# Nanobody replacements at a DNA repair methyltransferase surface

A tryptophan on a helix marks this site on bacterial methylated-DNA--protein-cysteine methyltransferase. All structures and binding effects described here are computed, and none has been measured.

Target sequence: MQHMVDYLSPVGMIEITGTEDAICSIMFSEREEIEHRVQENTPSVVQDCYHQLIEYFNGARKVFTFPIWNAGTPFQKNVWSALTSISFGETATYKEIAVAIGNEKSIRAVGNANGKNKLNIVVPCHRIIGSNGKLTGYGGGLWRKEWLLQHENVLTNKENNKN

Starting nanobody: QWQLVESGGGLVQAGGSLRLSCTASGFTFSRSYMGWYRQTAGNEREWVALIIRSGSAAYADSVKGRFTISRDNAKNTVYLQMNSLKPEDTAVYYCTAVDTDGSSPGSGIYWGQGTPVTVSS

Co-folded model of the target and the binder:
Amino acid sequence: MQHMVDYLSPVGMIEITGTEDAICSIMFSEREEIEHRVQENTPSVVQDCYHQLIEYFNGARKVFTFPIWNAGTPFQKNVWSALTSISFGETATYKEIAVAIGNEKSIRAVGNANGKNKLNIVVPCHRIIGSNGKLTGYGGGLWRKEWLLQHENVLTNKENNKN
Amino acid sequence: QWQLVESGGGLVQAGGSLRLSCTASGFTFSRSYMGWYRQTAGNEREWVALIIRSGSAAYADSVKGRFTISRDNAKNTVYLQMNSLKPEDTAVYYCTAVDTDGSSPGSGIYWGQGTPVTVSS
Repeated sequence: MQHMVDYLSPVGMIEITGTEDAICSIMFSEREEIEHRVQENTPSVVQDCYHQLIEYFNGARKVFTFPIWNAGTPFQKNVWSALTSISFGETATYKEIAVAIGNEKSIRAVGNANGKNKLNIVVPCHRIIGSNGKLTGYGGGLWRKEWLLQHENVLTNKENNKN
Repeated sequence: QWQLVESGGGLVQAGGSLRLSCTASGFTFSRSYMGWYRQTAGNEREWVALIIRSGSAAYADSVKGRFTISRDNAKNTVYLQMNSLKPEDTAVYYCTAVDTDGSSPGSGIYWGQGTPVTVSS
């Protein structure tokens, strides 16, 4: 049985979906109203995700510990697994991920798999950037990608506060 | 040509109140997400509050119950009412805006120049 919780975050609405055992999705939404609230009977896994995301956005958390469920093809799962090795405050290129999964010619397929990630932030698809350092492609919009990278002190070191 | 102009900062004693204002121009204010950040000396900028188009608001835990964000779409202005101020609230406060109507090259998060707030003990 899946449970849903809405979290109005610094990057807008986030929809959390999970079971009693694992989180199934963390997705950005353009909805304007909270429809699903944390309640006392909300599964502990879902409550943990909700609170850990609050801690992440407050700057207190860099690592997530709740269990996740990634549904996808074997290739997609390999890409998503490689993404989880990119730490808070670090980035990687699409080519680096392709090399890491043992198929350096699969850059476009890596990009496609990155875009199919349903577990935003926790599986850090926002930490993948182009070889030229430009922010390209993000299912939640480039402004959310930019916000997350600034929050993780990636873009701040490159731009706005040095001039 | 987005412009964000903050005002209302200053010196206040602990326990006091301030109301910050941020007037925006150059975009459709009523369709934007508006927010506030703050920065203390030697630290990174810290998110304080967000207000989305519907008027729903979110707050950092450190300010919940003390700060209120609001918007006046007729005046293109977002406010931050800061009550029960503490010395830890001393910072430069920045207004932010995101135009949610589209993503174009060069679009992103817009920042004001900041308004300093000092809370004395």

Numbering is sequential along each chain and follows no antibody scheme. The tryptophan is target W143, with E146 and W147 nearby. The site also includes target L8 on a strand, P10 in a loop, and an acidic loop carrying E30, E32 and E33.

Each trial is made from, and compared with, the reference, meaning the best design so far. The starting nanobody is the first reference.

## Trial 1: I52->Y

Problem. What does an aromatic replacement, I52->Y, do in CDR2?

Solution. The ranking is essentially unchanged, so the reference stays. Binder I52 rests against target L8 and E32. Tyrosine keeps both contacts and hydrogen bonds to the backbone of target S9 and G12, while binder S54 loses a hydrogen bond to the backbone of target E32. Extra contacts need not bring a net gain.

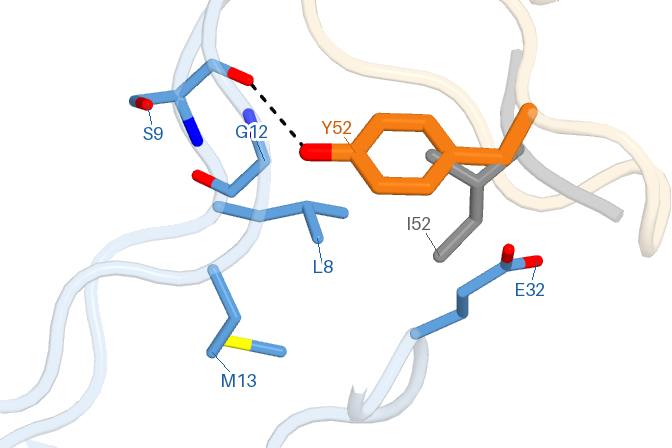
I52->Y near target L8, S9, G12 and E32, with the old side chain gray, the new one orange and target residues blue. Dashes in these pictures mark polar contacts in a single prediction; only those that persist from model to model count as bonds in the text.

## Trial 2: P105->S

Problem. How does P105->S, which removes a rigid ring from CDR3, compare?

Solution. It is predicted to bind better and becomes the reference. Neither residue touches the target steadily. Elsewhere, binder Y33 gains a hydrogen bond to target E30, binder R53 a backbone hydrogen bond to target E32, and binder I109 a contact with target W143. Freeing the loop may let the interface settle more closely.

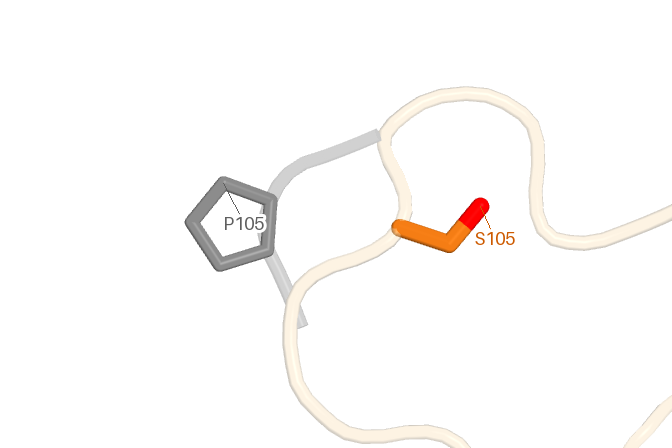
P105->S, with no target residue near enough to draw.

## Trial 3: I52->K + R53->K

Problem. What follows when I52->K + R53->K puts two lysines in CDR2?

Solution. The pair is strongly disfavored by the calculation. In the reference, binder I52 meets target L8 and E32, and binder R53 forms salt bridges with target E30 and E32. The variant cannot be placed reliably. Lysine may suit the acidic loop yet sit poorly beside nonpolar L8, though the two effects cannot be separated.

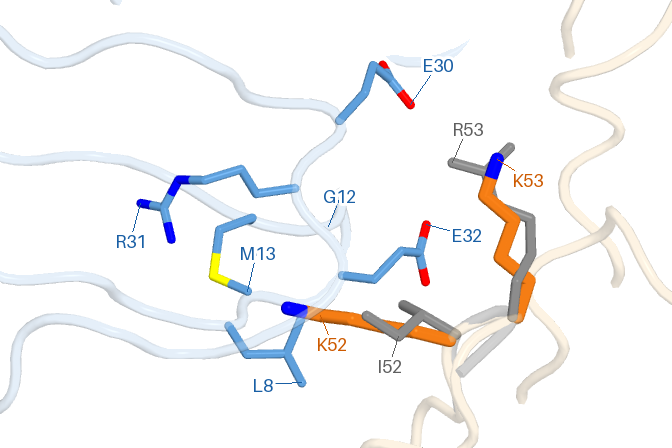
I52->K + R53->K laid onto the reference pose, near target L8, E30 and E32.

## Trial 4: R53->N + S107->K

Problem. R53->N + S107->K moves a positive charge from CDR2 to CDR3. How does it rank?

Solution. It ranks worse. Binder R53 pairs with target E30 and E32, whereas binder S107 only grazes target W143 and E146. Short, neutral asparagine cannot form salt bridges, a plausible cost, but the new pose is uncertain and the lysine may contribute.

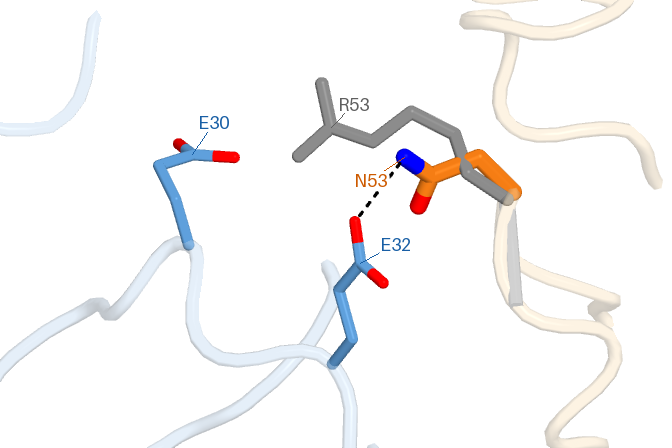
R53->N beside target E30 and E32.

## Trial 5: Y33->H

Problem. How does a smaller ring in CDR1, Y33->H, fare?

Solution. It is expected to reduce affinity sharply. Binder Y33 links two parts of the site, lying against target W143 and hydrogen bonding to target E30. No dependable pose emerges with histidine, which is probably too short and polar to do both jobs.

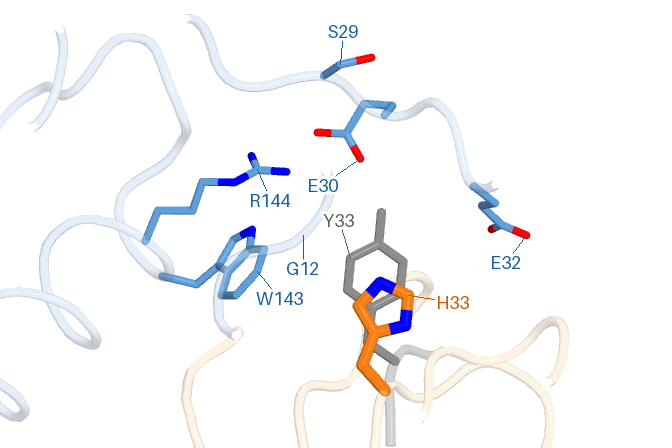
Y33->H near target E30, W143 and R144.

## Trial 6: I52->D

Problem. What is the effect of an acidic replacement in CDR2, I52->D?

Solution. The variant ranks far worse. Its placement is unresolved, but the contacts of binder I52 suggest why: aspartate would remove nonpolar surface from target L8 and bring a like charge close to target E32.

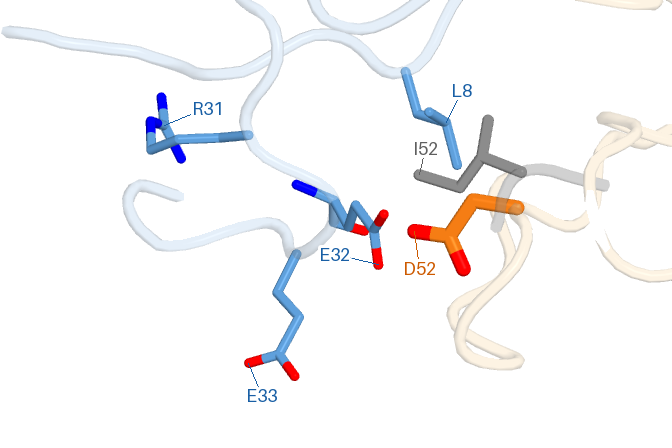
I52->D near target L8, E32 and E33.

## Trial 7: G108->W

Problem. G108->W gives a CDR3 glycine a large aromatic side chain. What results?

Solution. It underperforms in silico. Binder G108 just brushes target W143 and E146, and the variant has no trustworthy pose. There may be too little room for tryptophan, or the loop may need glycine's backbone freedom.

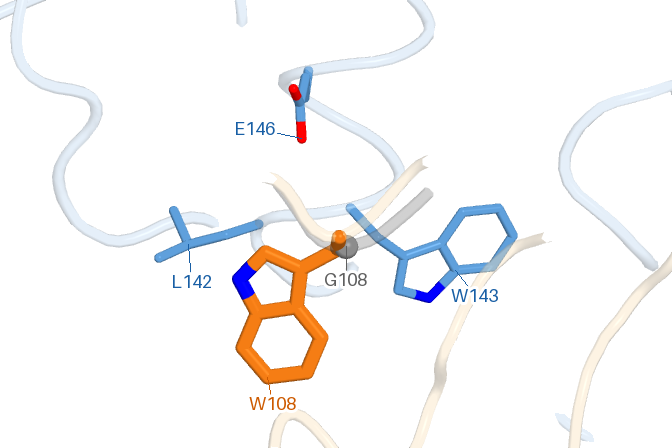
G108->W near target L142, W143 and E146.

## Trial 8: Y33->H + V98->S

Problem. How does Y33->H + V98->S, making CDR1 and CDR3 more polar, compare?

Solution. Predicted binding is much worse. Binder Y33 and V98 both lean on target W143, so the pair probably strips nonpolar cover from that ring, although the new geometry is unclear. Because Y33->H alone already ranks far worse, serine's share is unknown.

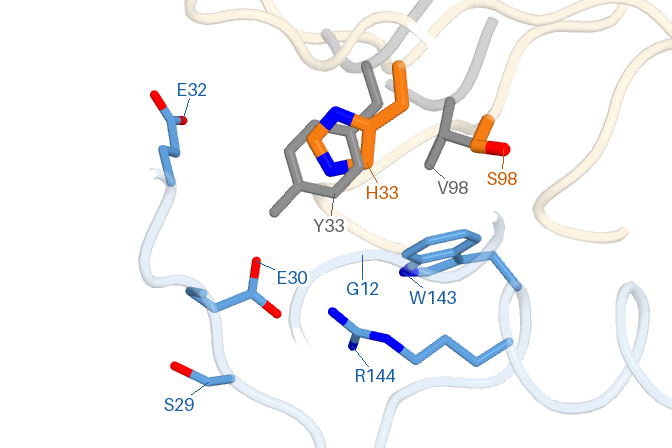
Y33->H + V98->S near target E30 and W143.

## Trial 9: V98->G

Problem. What happens when V98->G removes a CDR3 side chain?

Solution. The calculation strongly disfavors it and gives no reliable pose. Glycine has nothing to replace valine's contact with target W143, so it may leave a gap and also loosen the base of the loop.

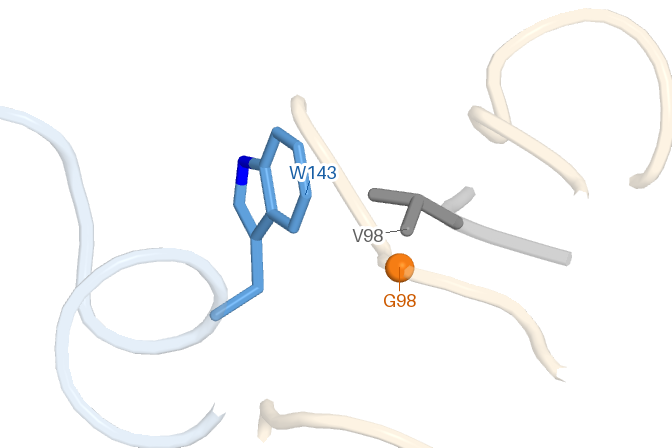
V98->G beside target W143.

## Trial 10: Y33->H + I109->F

Problem. Y33->H + I109->F pairs the CDR1 histidine with a CDR3 phenylalanine. Where does it stand?

Solution. It ranks far worse than the reference. There, binder I109 touches target W143 and W147, and binder Y33 spans target E30 and W143. The variant's contacts are uncertain. Phenylalanine does not offset the histidine, and its own effect is not isolated.

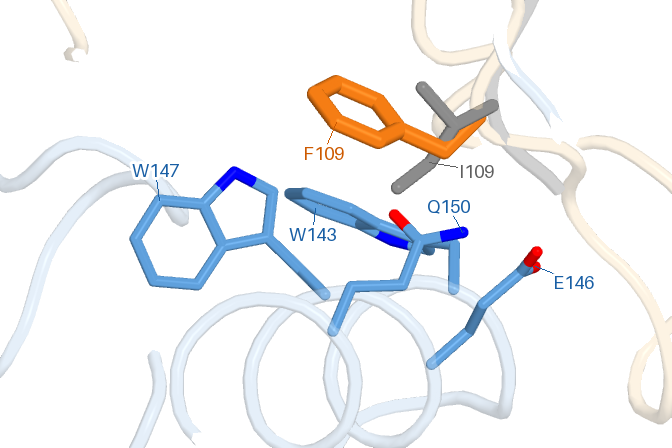
I109->F laid onto the reference pose, near target W143, E146 and W147.

## Trial 11: V98->Y

Problem. What does a much larger CDR3 side chain, V98->Y, do?

Solution. It is expected to enhance affinity greatly and becomes the reference. Valine reaches only target W143, whereas tyrosine lies against both W143 and W147. Binder W47 also gains contact with target W147, binder T100 meets target W143, and binder S107 hydrogen bonds to target E146. Together with the glycine and serine trials, this suggests that a broad ring fills space that smaller residues leave open beside the tryptophans.

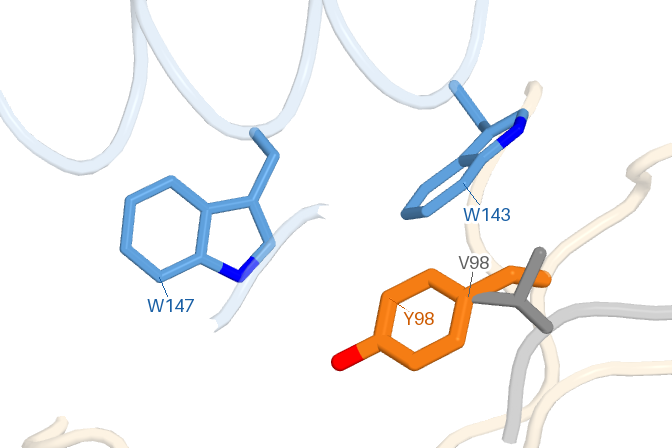
V98->Y beside target W143 and W147.

## Trial 12: S107->R

Problem. How does adding a positive charge to CDR3 with S107->R affect the ranking?

Solution. It ranks about level, and serine is kept. The hydrogen bond from binder S107 to target E146 becomes a salt bridge. The cost of desolvating and ordering a long charged side chain may cancel the added attraction.

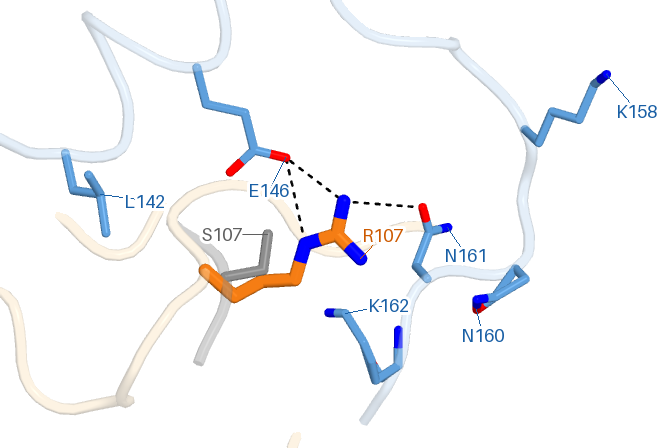
S107->R near target L142, E146 and K158.

## Trial 13: I52->L + G106->S

Problem. What comes of I52->L + G106->S, modest replacements in CDR2 and CDR3?

Solution. The pair outperforms the reference in silico and takes its place. Binder L52 touches target L8 and E32 as isoleucine does, and binder position 106 has no steady contact before or after. Binder S54 loses its hydrogen bond to the backbone of target E32, and binder Y98 loses contact with target W147. These contacts do not explain the gain, and neither replacement can be credited alone.

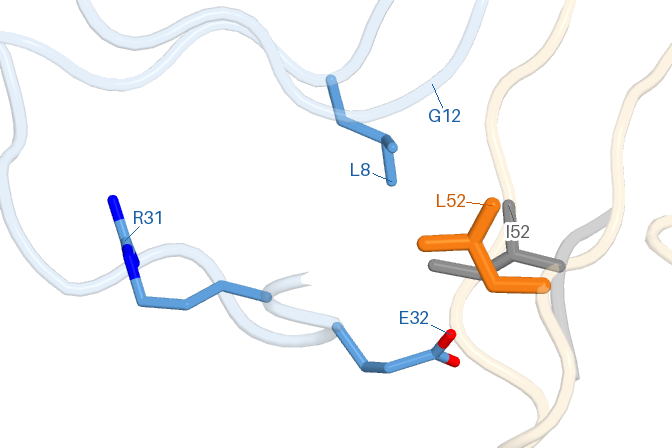
I52->L near target L8 and E32.

## Trial 14: A58->G + G108->P

Problem. A58->G + G108->P loosens CDR2 and stiffens CDR3. How does it fare?

Solution. It is predicted to bind far worse. Without its methyl group, binder position 58 hardly reaches target L8, and binder L50 loses contact with target P10. Proline, which has no backbone NH, loses the backbone hydrogen bond that binder G108 makes to target E146. Either replacement, or both, could be responsible.

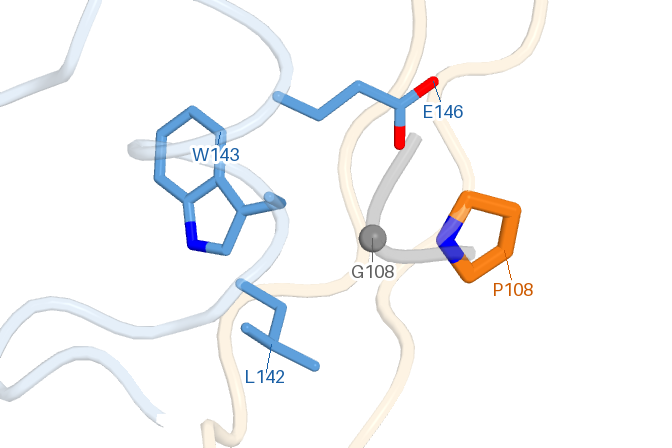
G108->P near target L142, W143 and E146.

## Trial 15: Y33->V + D99->S

Problem. What is the effect of smaller side chains in CDR1 and CDR3, Y33->V + D99->S?

Solution. The variant underperforms by a wide margin in silico, with no clear pose. Valine cannot reproduce the hydrogen bond from binder Y33 to target E30 and offers target W143 less surface. Binder D99 only skims target W143, but its replacement could affect the loop's shape.

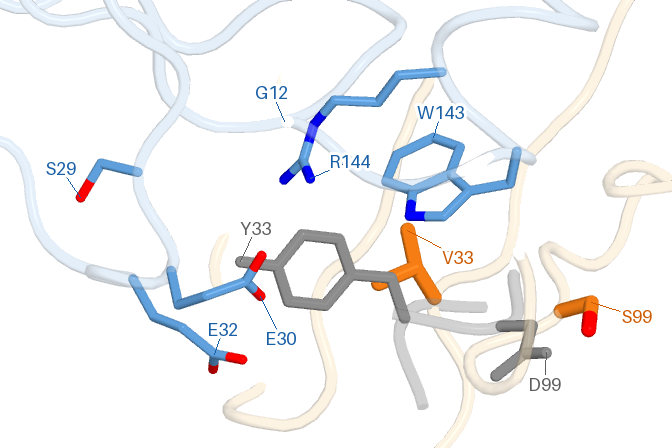
Y33->V + D99->S near target E30, W143 and R144.

## Trial 16: G55->Y + S104->T

Problem. How does G55->Y + S104->T, adding bulk to CDR2 and CDR3, compare?

Solution. The calculation shows no clear preference, so the reference stays. Unlike glycine, binder Y55 rests on target E33 and hydrogen bonds to it. However, binder S54 loses packing and a hydrogen bond with target E32, and binder position 104 loses its faint touch on target L142. The gains and losses may balance.

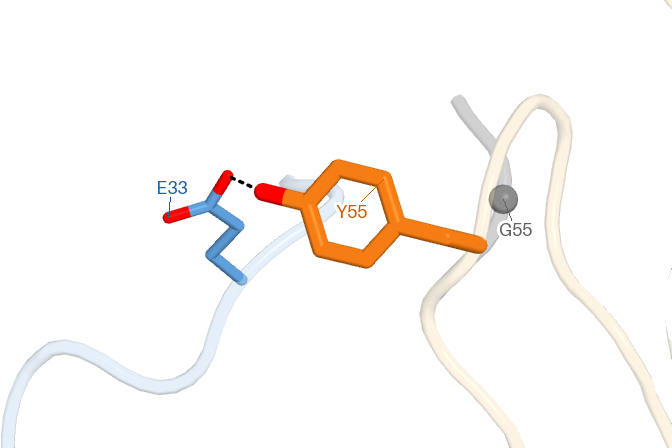
G55->Y beside target E33.

## Trial 17: Y33->N + G102->W

Problem. Y33->N + G102->W removes an aromatic residue from CDR1 and adds one to CDR3. What results?

Solution. A large reduction in affinity is expected. Binder N33 scarcely meets target W143 and lacks the hydrogen bond to target E30. Binder I109 also loses target W143, and binder R53 its backbone hydrogen bond to target E32. A new contact between binder W102 and target G141 apparently cannot compensate.

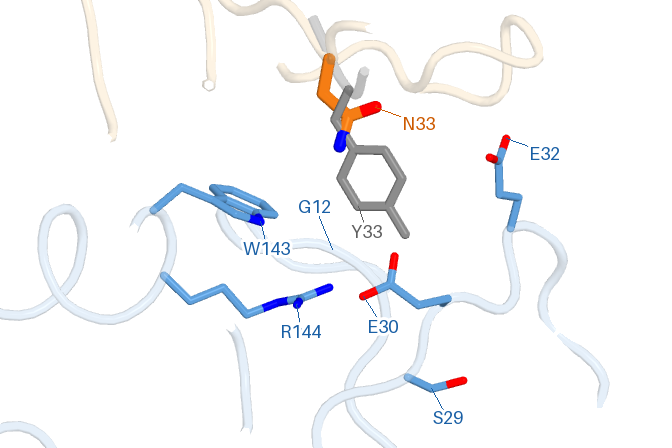
Y33->N near target E30, E32 and W143.

## The resulting design and what the target wants

The best design overall comes from trial 13. It carries I52->L + V98->Y + P105->S + G106->S and ranks far better than the start, with a confidently predicted interface.

Final nanobody: QWQLVESGGGLVQAGGSLRLSCTASGFTFSRSYMGWYRQTAGNEREWVALILRSGSAAYADSVKGRFTISRDNAKNTVYLQMNSLKPEDTAVYYCTAYDTDGSSSSSGIYWGQGTPVTVSS

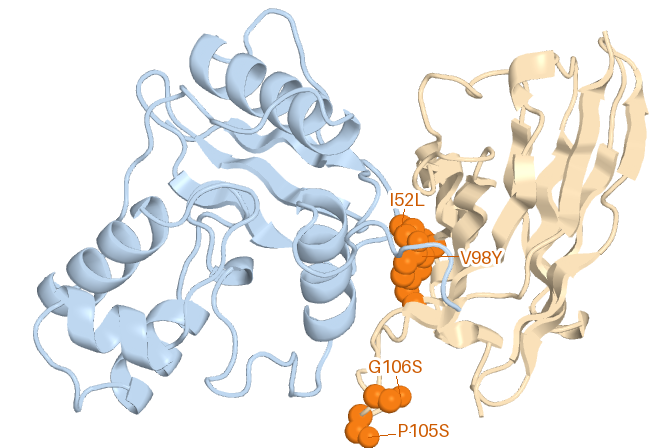
The whole final complex, with the target pale blue, the binder pale orange and side chains that differ from the start as orange spheres.

The predictions favor aromatic and nonpolar cover for target W143. Tyrosine at binder position 98 gives the largest predicted gain, and every variant lacking binder Y33, which also bonds to target E30, ranks far worse. Binder T100 and I109 complete this patch. From the binder's framework, Y37 hydrogen bonds to target W147, while W47 and L50 cover target P10, although no trial varies them.

Beside target L8, the predictions favor a sizable uncharged residue at binder position 52, such as leucine, isoleucine or tyrosine. Paired replacements give weaker support for keeping binder A58 there and binder R53 at the acidic loop. Near target E146, they favor glycine at binder position 108 and accept serine or arginine at 107. Away from direct contact, serine ranks above proline at binder position 105.

On the binder, the calculations argue against shrinking position 33 or 98, placing a charge at 52, and crowding or stiffening 108. New contacts at the edge of the site do not by themselves improve predicted binding.